The target is a DUF192 domain-containing protein, or possibly one domain of it, from unclassified Candidatus Aminicenantes. Its binding site combines strands rich in aromatic residues with neighboring loops and a short stretch of helix. The binder is a nanobody, numbered sequentially along its chain rather than by an antibody scheme.

Target sequence: MTKELLIKGRNFFFQRGWIFFGLFLLGWASVFFGQAYQNKFIPVFLPDGQKIVAELAVTPGERQRGLMFREELTANEGMLFIFEEDGLYSFWMKNMKFPLDILWLDKNKKIVHIEENVPPCQAEPCPSYTPSLPARYVLELKAGSVKNHSLQLFQQVEFILPRMKETT

Starting nanobody: QVQLQESGGGLVQAGGSLRLSCAASGTTISIYRMGWYRQAPGKERELVAGISTGGSTRYADSVKSRFTISRDNAKNTVYLQMNSLKPEDTAVYYCAAHENTHVGRSYWGQGTQVTVSS

A model of the two together, with the target as the first chain:
Amino acid sequence: MTKELLIKGRNFFFQRGWIFFGLFLLGWASVFFGQAYQNKFIPVFLPDGQKIVAELAVTPGERQRGLMFREELTANEGMLFIFEEDGLYSFWMKNMKFPLDILWLDKNKKIVHIEENVPPCQAEPCPSYTPSLPARYVLELKAGSVKNHSLQLFQQVEFILPRMKETT
Amino acid sequence: QVQLQESGGGLVQAGGSLRLSCAASGTTISIYRMGWYRQAPGKERELVAGISTGGSTRYADSVKSRFTISRDNAKNTVYLQMNSLKPEDTAVYYCAAHENTHVGRSYWGQGTQVTVSS
Repeated sequence: MTKELLIKGRNFFFQRGWIFFGLFLLGWASVFFGQAYQNKFIPVFLPDGQKIVAELAVTPGERQRGLMFREELTANEGMLFIFEEDGLYSFWMKNMKFPLDILWLDKNKKIVHIEENVPPCQAEPCPSYTPSLPARYVLELKAGSVKNHSLQLFQQVEFILPRMKETT
Repeated sequence: QVQLQESGGGLVQAGGSLRLSCAASGTTISIYRMGWYRQAPGKERELVAGISTGGSTRYADSVKSRFTISRDNAKNTVYLQMNSLKPEDTAVYYCAAHENTHVGRSYWGQGTQVTVSS
């Protein structure tokens, strides 16, 4: 088992509450769910210094699903989409249940495009929201976050990407 | 890589028709949401028509009933049939391919000029 804090698969708090039973269930050396699961969430610091716990969307499948079918996103949660190269990454709200604020970040993690209060898609084909400048990351936040944190173009977002774990 | 090339633009009199084509290479369009956009001088680019991977369509209000988007996945091509053209339809028309994901890459053609004379 990796170091205790290298994170559980479920999430930090709901893992913590009952999942030290899960460690109790089994380990070790040996079973490495926790390590892979721990890399699913990272802290992201907004320009005002506030912390967002962001779920990572790295693989094509994770990016394809995004926040679809989720019931809510709290003010301290987000999703960070990570791409292999710079590009014009469009977004849609198909199968979303709540509105979002969306930030496109360039390779230096600066905000280059903002969409506020984007509504769920009511009927296909869904509208596409396209940034005006190339991005490397997309950060989805609870609607109202841009206003609540006074987010503006070209402000710096801070985060450290976890290491990619090689599969056997 | 993915490339989109528009054709079929040109000069046409008001009331006339044009058919735009968008040929894709480097991928198959069957996995993309396709769209036609236009940009007139001094204006923002706007969606004209969109078509989902499943064939559902959406149109700007200004072109409803006059324009028809279609896709031919076997020919890797998207079309915009433009009827009853008006001077207000004068713009550069762009084809776009959007990955059919929550967030995904979009690809754009270079555009084709459509000019509608009165």

All structures and binding outcomes here are computed estimates, and none has been measured. Each mutant is made from, and compared with, the best design so far, called the template. Mutations are always in the nanobody.

Problem. G104 in CDR3 makes a backbone-to-backbone hydrogen bond with target S90. Rate G104Y: helps, hurts, or neutral?

Solution. It hurts predicted binding, and the mutant cannot be placed reliably on the target. A bulky ring may be hard to fit where the two backbones meet. The template stays.

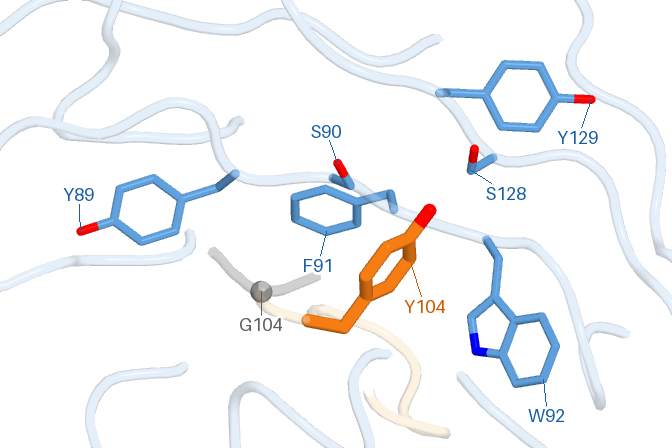
G104Y near target Y89, S90 and F91, with the old side chain gray, the new one orange and target residues blue. Dashes in these pictures mark polar contacts in a single prediction; only those that persist from model to model count as bonds in the text.

Problem. R33 in CDR1 lies against target W92 and hydrogen-bonds to target S128. Might R33S be expected to bind more poorly?

Solution. Yes, poorer binding is expected, with no dependable model of the complex. Serine is probably too short to cover the tryptophan ring and reach target S128. R33 is kept.

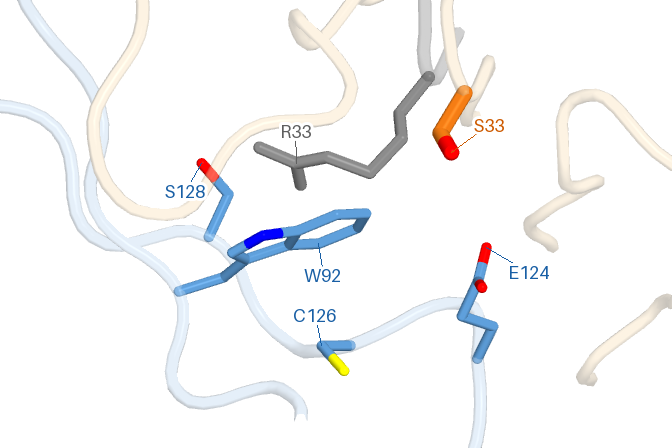
R33S near target W92 and S128.

Problem. R33 touches target W92 and S128. In CDR2, T57 grazes target P125, while R58 contacts target P125 and P127 and hydrogen-bonds to the backbone of target A123 and P125. Is R33Y+T57L+R58M bad news for binding?

Solution. Yes, predicted binding suffers, and the binding position becomes uncertain. Losing R33 could again be responsible, but the three mutations cannot be separated. None is kept.

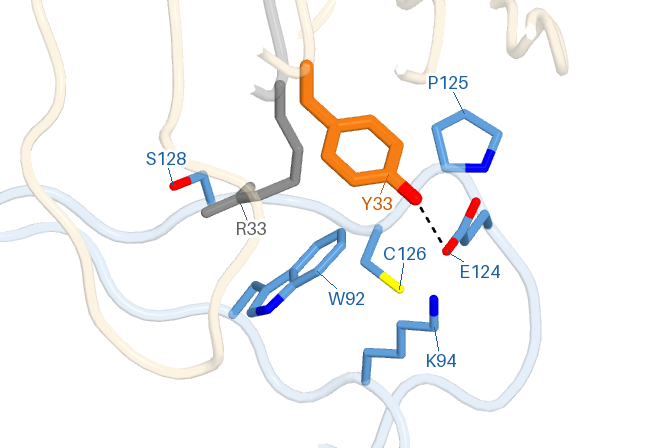
R33Y near target W92, P125 and S128.

Problem. G50 in CDR2 brushes target P125. In CDR3, the T101 backbone hydrogen-bonds to target W92, and S106 bonds to target L88 and S90. If we swap in G50S+T101Y+S106Y, does the binder hold on any differently?

Solution. Yes, it is predicted to hold far less well, and no credible complex emerges. Two large rings may crowd CDR3 where it runs close to the target. The template stands.

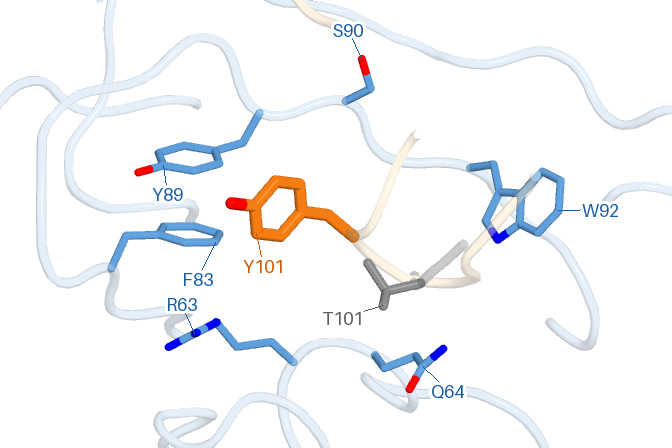
T101Y near target R63, Q64 and W92.

Problem. R33 contacts target W92 and S128, and S56 in CDR2 lightly touches target E124 and P125. Rate R33I+S56M: helps, hurts, or neutral?

Solution. It hurts in the prediction, leaving the nanobody's placement unresolved. Isoleucine cannot supply arginine's side-chain hydrogen bond, though S56M may also contribute. Both are dropped.

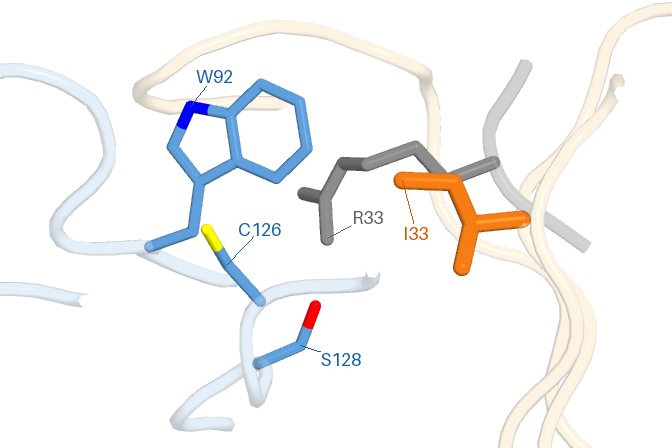
R33I near target W92, C126 and S128.

Problem. H98 in CDR3 hydrogen-bonds to target S90 and rests against target S128. Might H98F be expected to bind more poorly?

Solution. No, it should bind better, according to the prediction. F98 gives up the hydrogen bond but lies against both serines, and binder S106 gains a bond to the backbone of target L88. A snug aromatic ring seems to be worth more here than histidine's polarity. This mutant becomes the template.

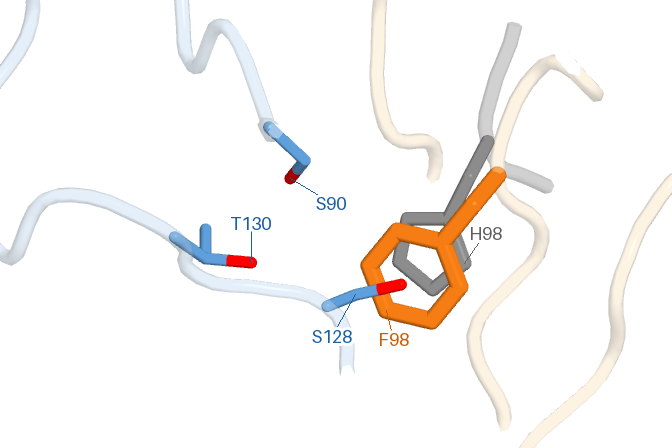
H98F near target S90, S128 and T130.

Problem. N100 in CDR3 now only skims target W92. S106 pairs backbones with target L88, and also hydrogen-bonds to that backbone and to target S90. Is N100I+S106A bad news for binding?

Solution. Yes, modelled binding weakens. I100 makes only glancing contact with target Q64 and W92, and A106 retains just the backbone pairing. Binder H102 gains contacts with target Q64, R65 and E140, but these apparently do not offset the lost serine hydroxyl. The template is unchanged.

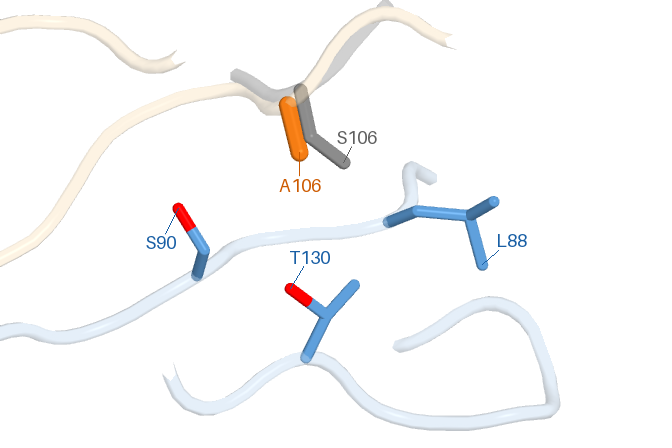
S106A near target L88, S90 and T130.

Problem. R58 holds the target loop around P125, and T101 touches target Q64 and bonds through its backbone to target W92. V103 in CDR3 sits among target R63, F81, F83 and F91. If we swap in R58N+T101G+V103I, does the binder hold on any differently?

Solution. Yes, it is predicted to hold on better. I103 keeps valine's partners and adds target Y89 and V138. G101 preserves the backbone bond, while N58 retains only contact with target P125. Binder H102 trades side contacts with target Q64 and F91 for a backbone bond to Q64 and contact with target E140. Binder R105 bonds to the backbone of target D86, and binder S52 slips away from target P125.

Fuller filling of the hydrophobic pocket is a plausible cause, though no mutation can be credited alone. All three enter the template.

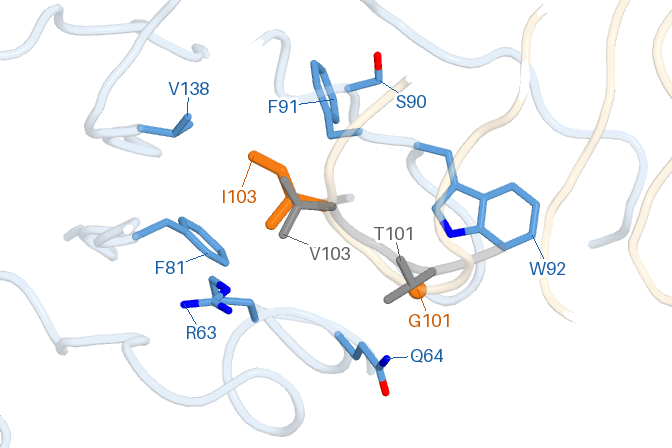
V103I and T101G near target F81, F91, W92 and V138.

Problem. S52 in CDR2 grazes target E124, and G104 pairs backbones with target S90. Rate S52T+G104N: helps, hurts, or neutral?

Solution. It helps predicted binding. T52 settles against target P125, and N104 keeps the backbone bond. Binder N100 gains contact with target W92, as does binder H102 with target Q64. Threonine's extra methyl may suit the proline ring, and position 104 evidently accepts a modest side chain. Both mutations are carried forward.

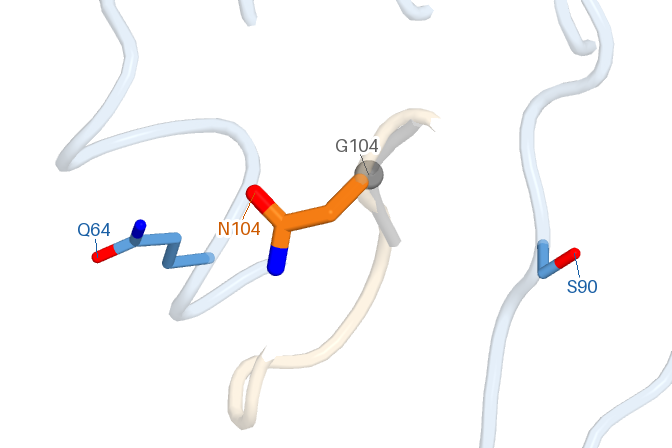
G104N near target Q64 and S90.

Problem. F98 covers target S90 and S128, and the G101 backbone bonds to target W92. Might F98V+G101S be expected to bind more poorly?

Solution. Yes, much poorer binding is expected, with no trustworthy bound arrangement. Valine probably cannot replace the ring's broad surface, and serine may constrain the loop, although threonine was accommodated at 101 earlier. The template stays.

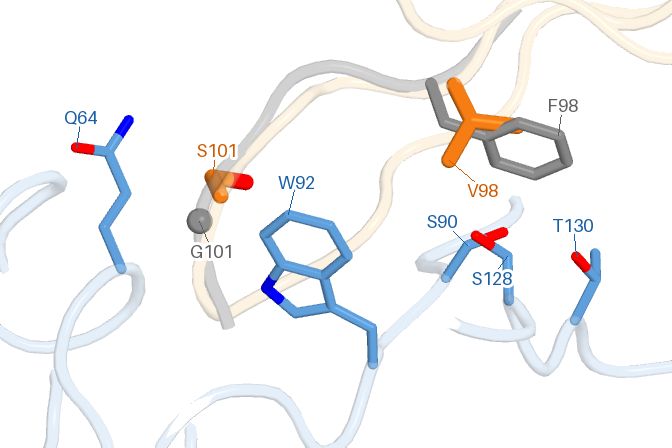
F98V and G101S, laid onto the template's pose, near target S90, W92 and S128.

Problem. I103 nestles among target F81, F83, Y89, F91 and V138, and N104 pairs backbones with target S90. Is I103L+N104S bad news for binding?

Solution. Yes, predicted binding drops sharply. Yet L103 keeps all those partners, adding contact with target S90 and a backbone bond to target R63, and S104 keeps its pairing. Binder N100 loses target W92 and binder H102 loses its side contact with target Q64, but the contacts hardly explain so large a fall. Neither mutation is kept.

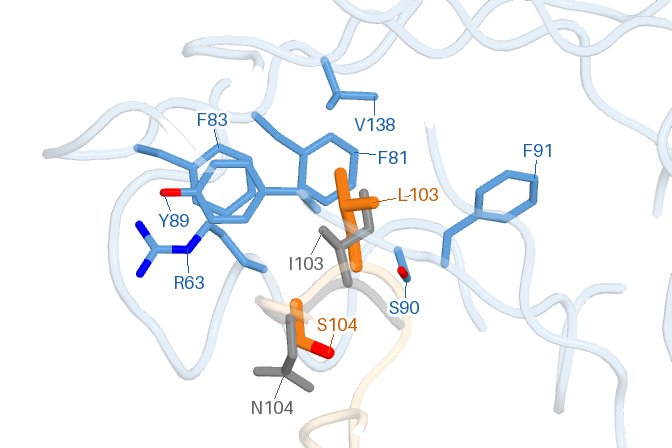
I103L and N104S near target R63, F81, S90 and F91.

Problem. R105 in CDR3 forms a salt bridge with target E85, hydrogen-bonds to the backbone of target D86, and both bonds to and leans on target Y89. If we swap in R105M, does the binder hold on any differently?

Solution. Yes, its predicted hold is far weaker, and it cannot be positioned with confidence. Methionine is long but uncharged, so this single mutation suggests that the acidic loop needs arginine's charge and hydrogen-bond donors. R105 remains.

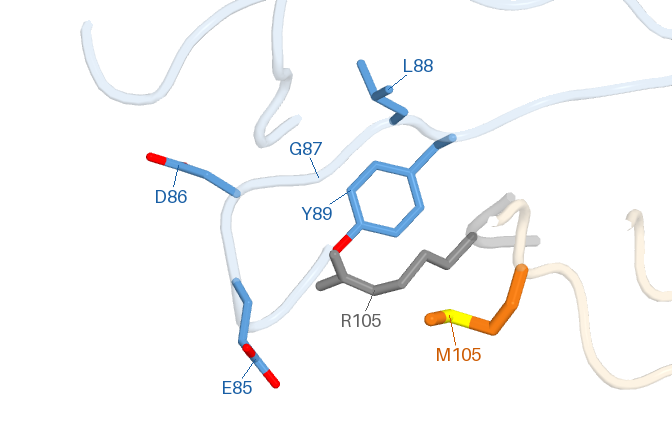
R105M, laid onto the template's pose, near target E85, D86 and Y89.

Problem. I103 fills the target's aromatic pocket, and S106 bonds to target L88 and S90. Rate I103A+S106A: helps, hurts, or neutral?

Solution. It hurts predicted binding badly, and no reliable complex forms in the model. Alanine likely leaves the pocket underfilled, on top of removing the hydroxyl at 106. The template stands.

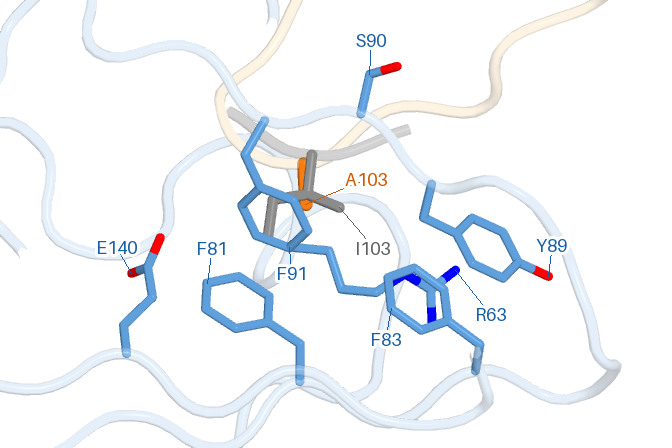
I103A near target F81, F83, Y89 and F91.

Problem. R33 spans target W92 and S128, while S106 hydrogen-bonds to target L88 and S90. Might R33K+S106N be expected to bind more poorly?

Solution. Yes, far poorer binding is expected, with the placement left in doubt. Lysine keeps the charge but lacks arginine's flat end group, and asparagine stays polar but is larger than serine. Either mismatch could matter, and both mutations are dropped.

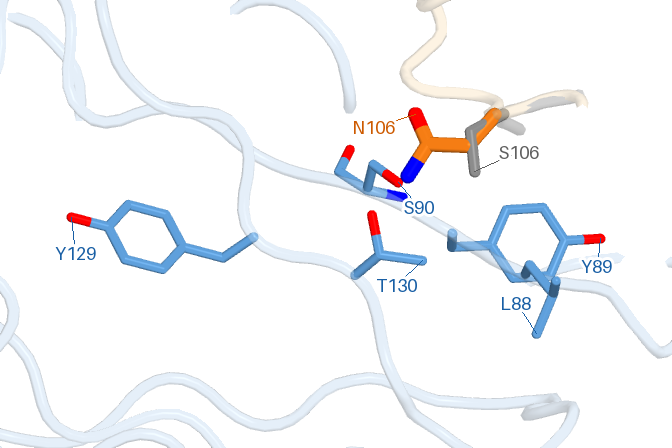
S106N, laid onto the template's pose, near target L88, S90 and T130.

Problem. F98 rests on target S90 and S128, G101 bonds to target W92, and I103 occupies the pocket by target F81 and F91. Is F98I+G101A+I103M bad news for binding?

Solution. Yes, computed binding suffers greatly, and no convincing bound structure results. The new side chains are all nonpolar, so shape probably matters beyond hydrophobicity, though the responsible position is unknown. The template stays.

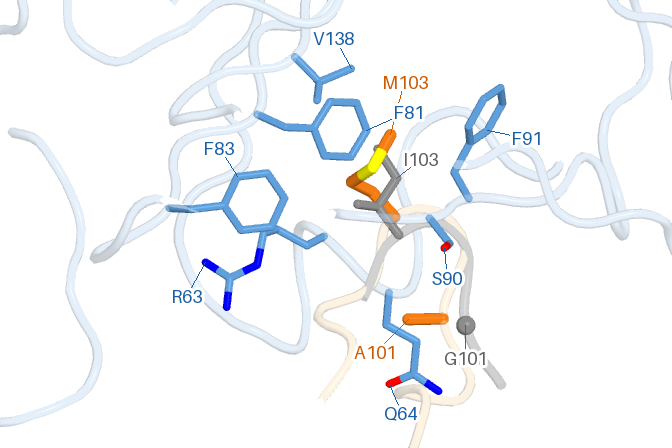
I103M and G101A near target Q64, F81, F91 and V138.

The best design overall is S52T+R58N+H98F+T101G+V103I+G104N. It is predicted to bind far better than the starting nanobody, with a confidently modelled interface.

Final sequence: QVQLQESGGGLVQAGGSLRLSCAASGTTISIYRMGWYRQAPGKERELVAGITTGGSTNYADSVKSRFTISRDNAKNTVYLQMNSLKPEDTAVYYCAAFENGHINRSYWGQGTQVTVSS

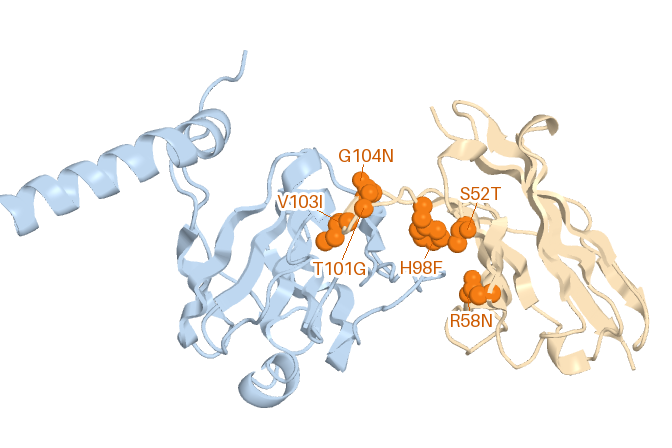
The final complex, with the target pale blue, the binder pale orange and side chains that differ from the start as orange spheres.

The predictions favor a binder whose CDR3 carries the interface, pairing its backbone with target Q64, L88, S90 and W92. Along that loop they favor phenylalanine at 98, isoleucine at 103 in the aromatic pocket, arginine at 105 facing target E85, and a small hydroxyl side chain at 106. Binder H102, never mutated, reaches widely and hydrogen-bonds to target E140. Outside CDR3, they favor arginine at 33 against target W92 and S128, with T52 and N58 beside target P125. The support for T52, N58, G101, I103 and N104 comes only from combined mutations.

The predictions argue against replacing R33 or R105 and against tyrosine at 104. More tentatively, they disfavor tyrosine at 101, aliphatic residues at 98, losing the serine at 106, and leucine, methionine or alanine at 103.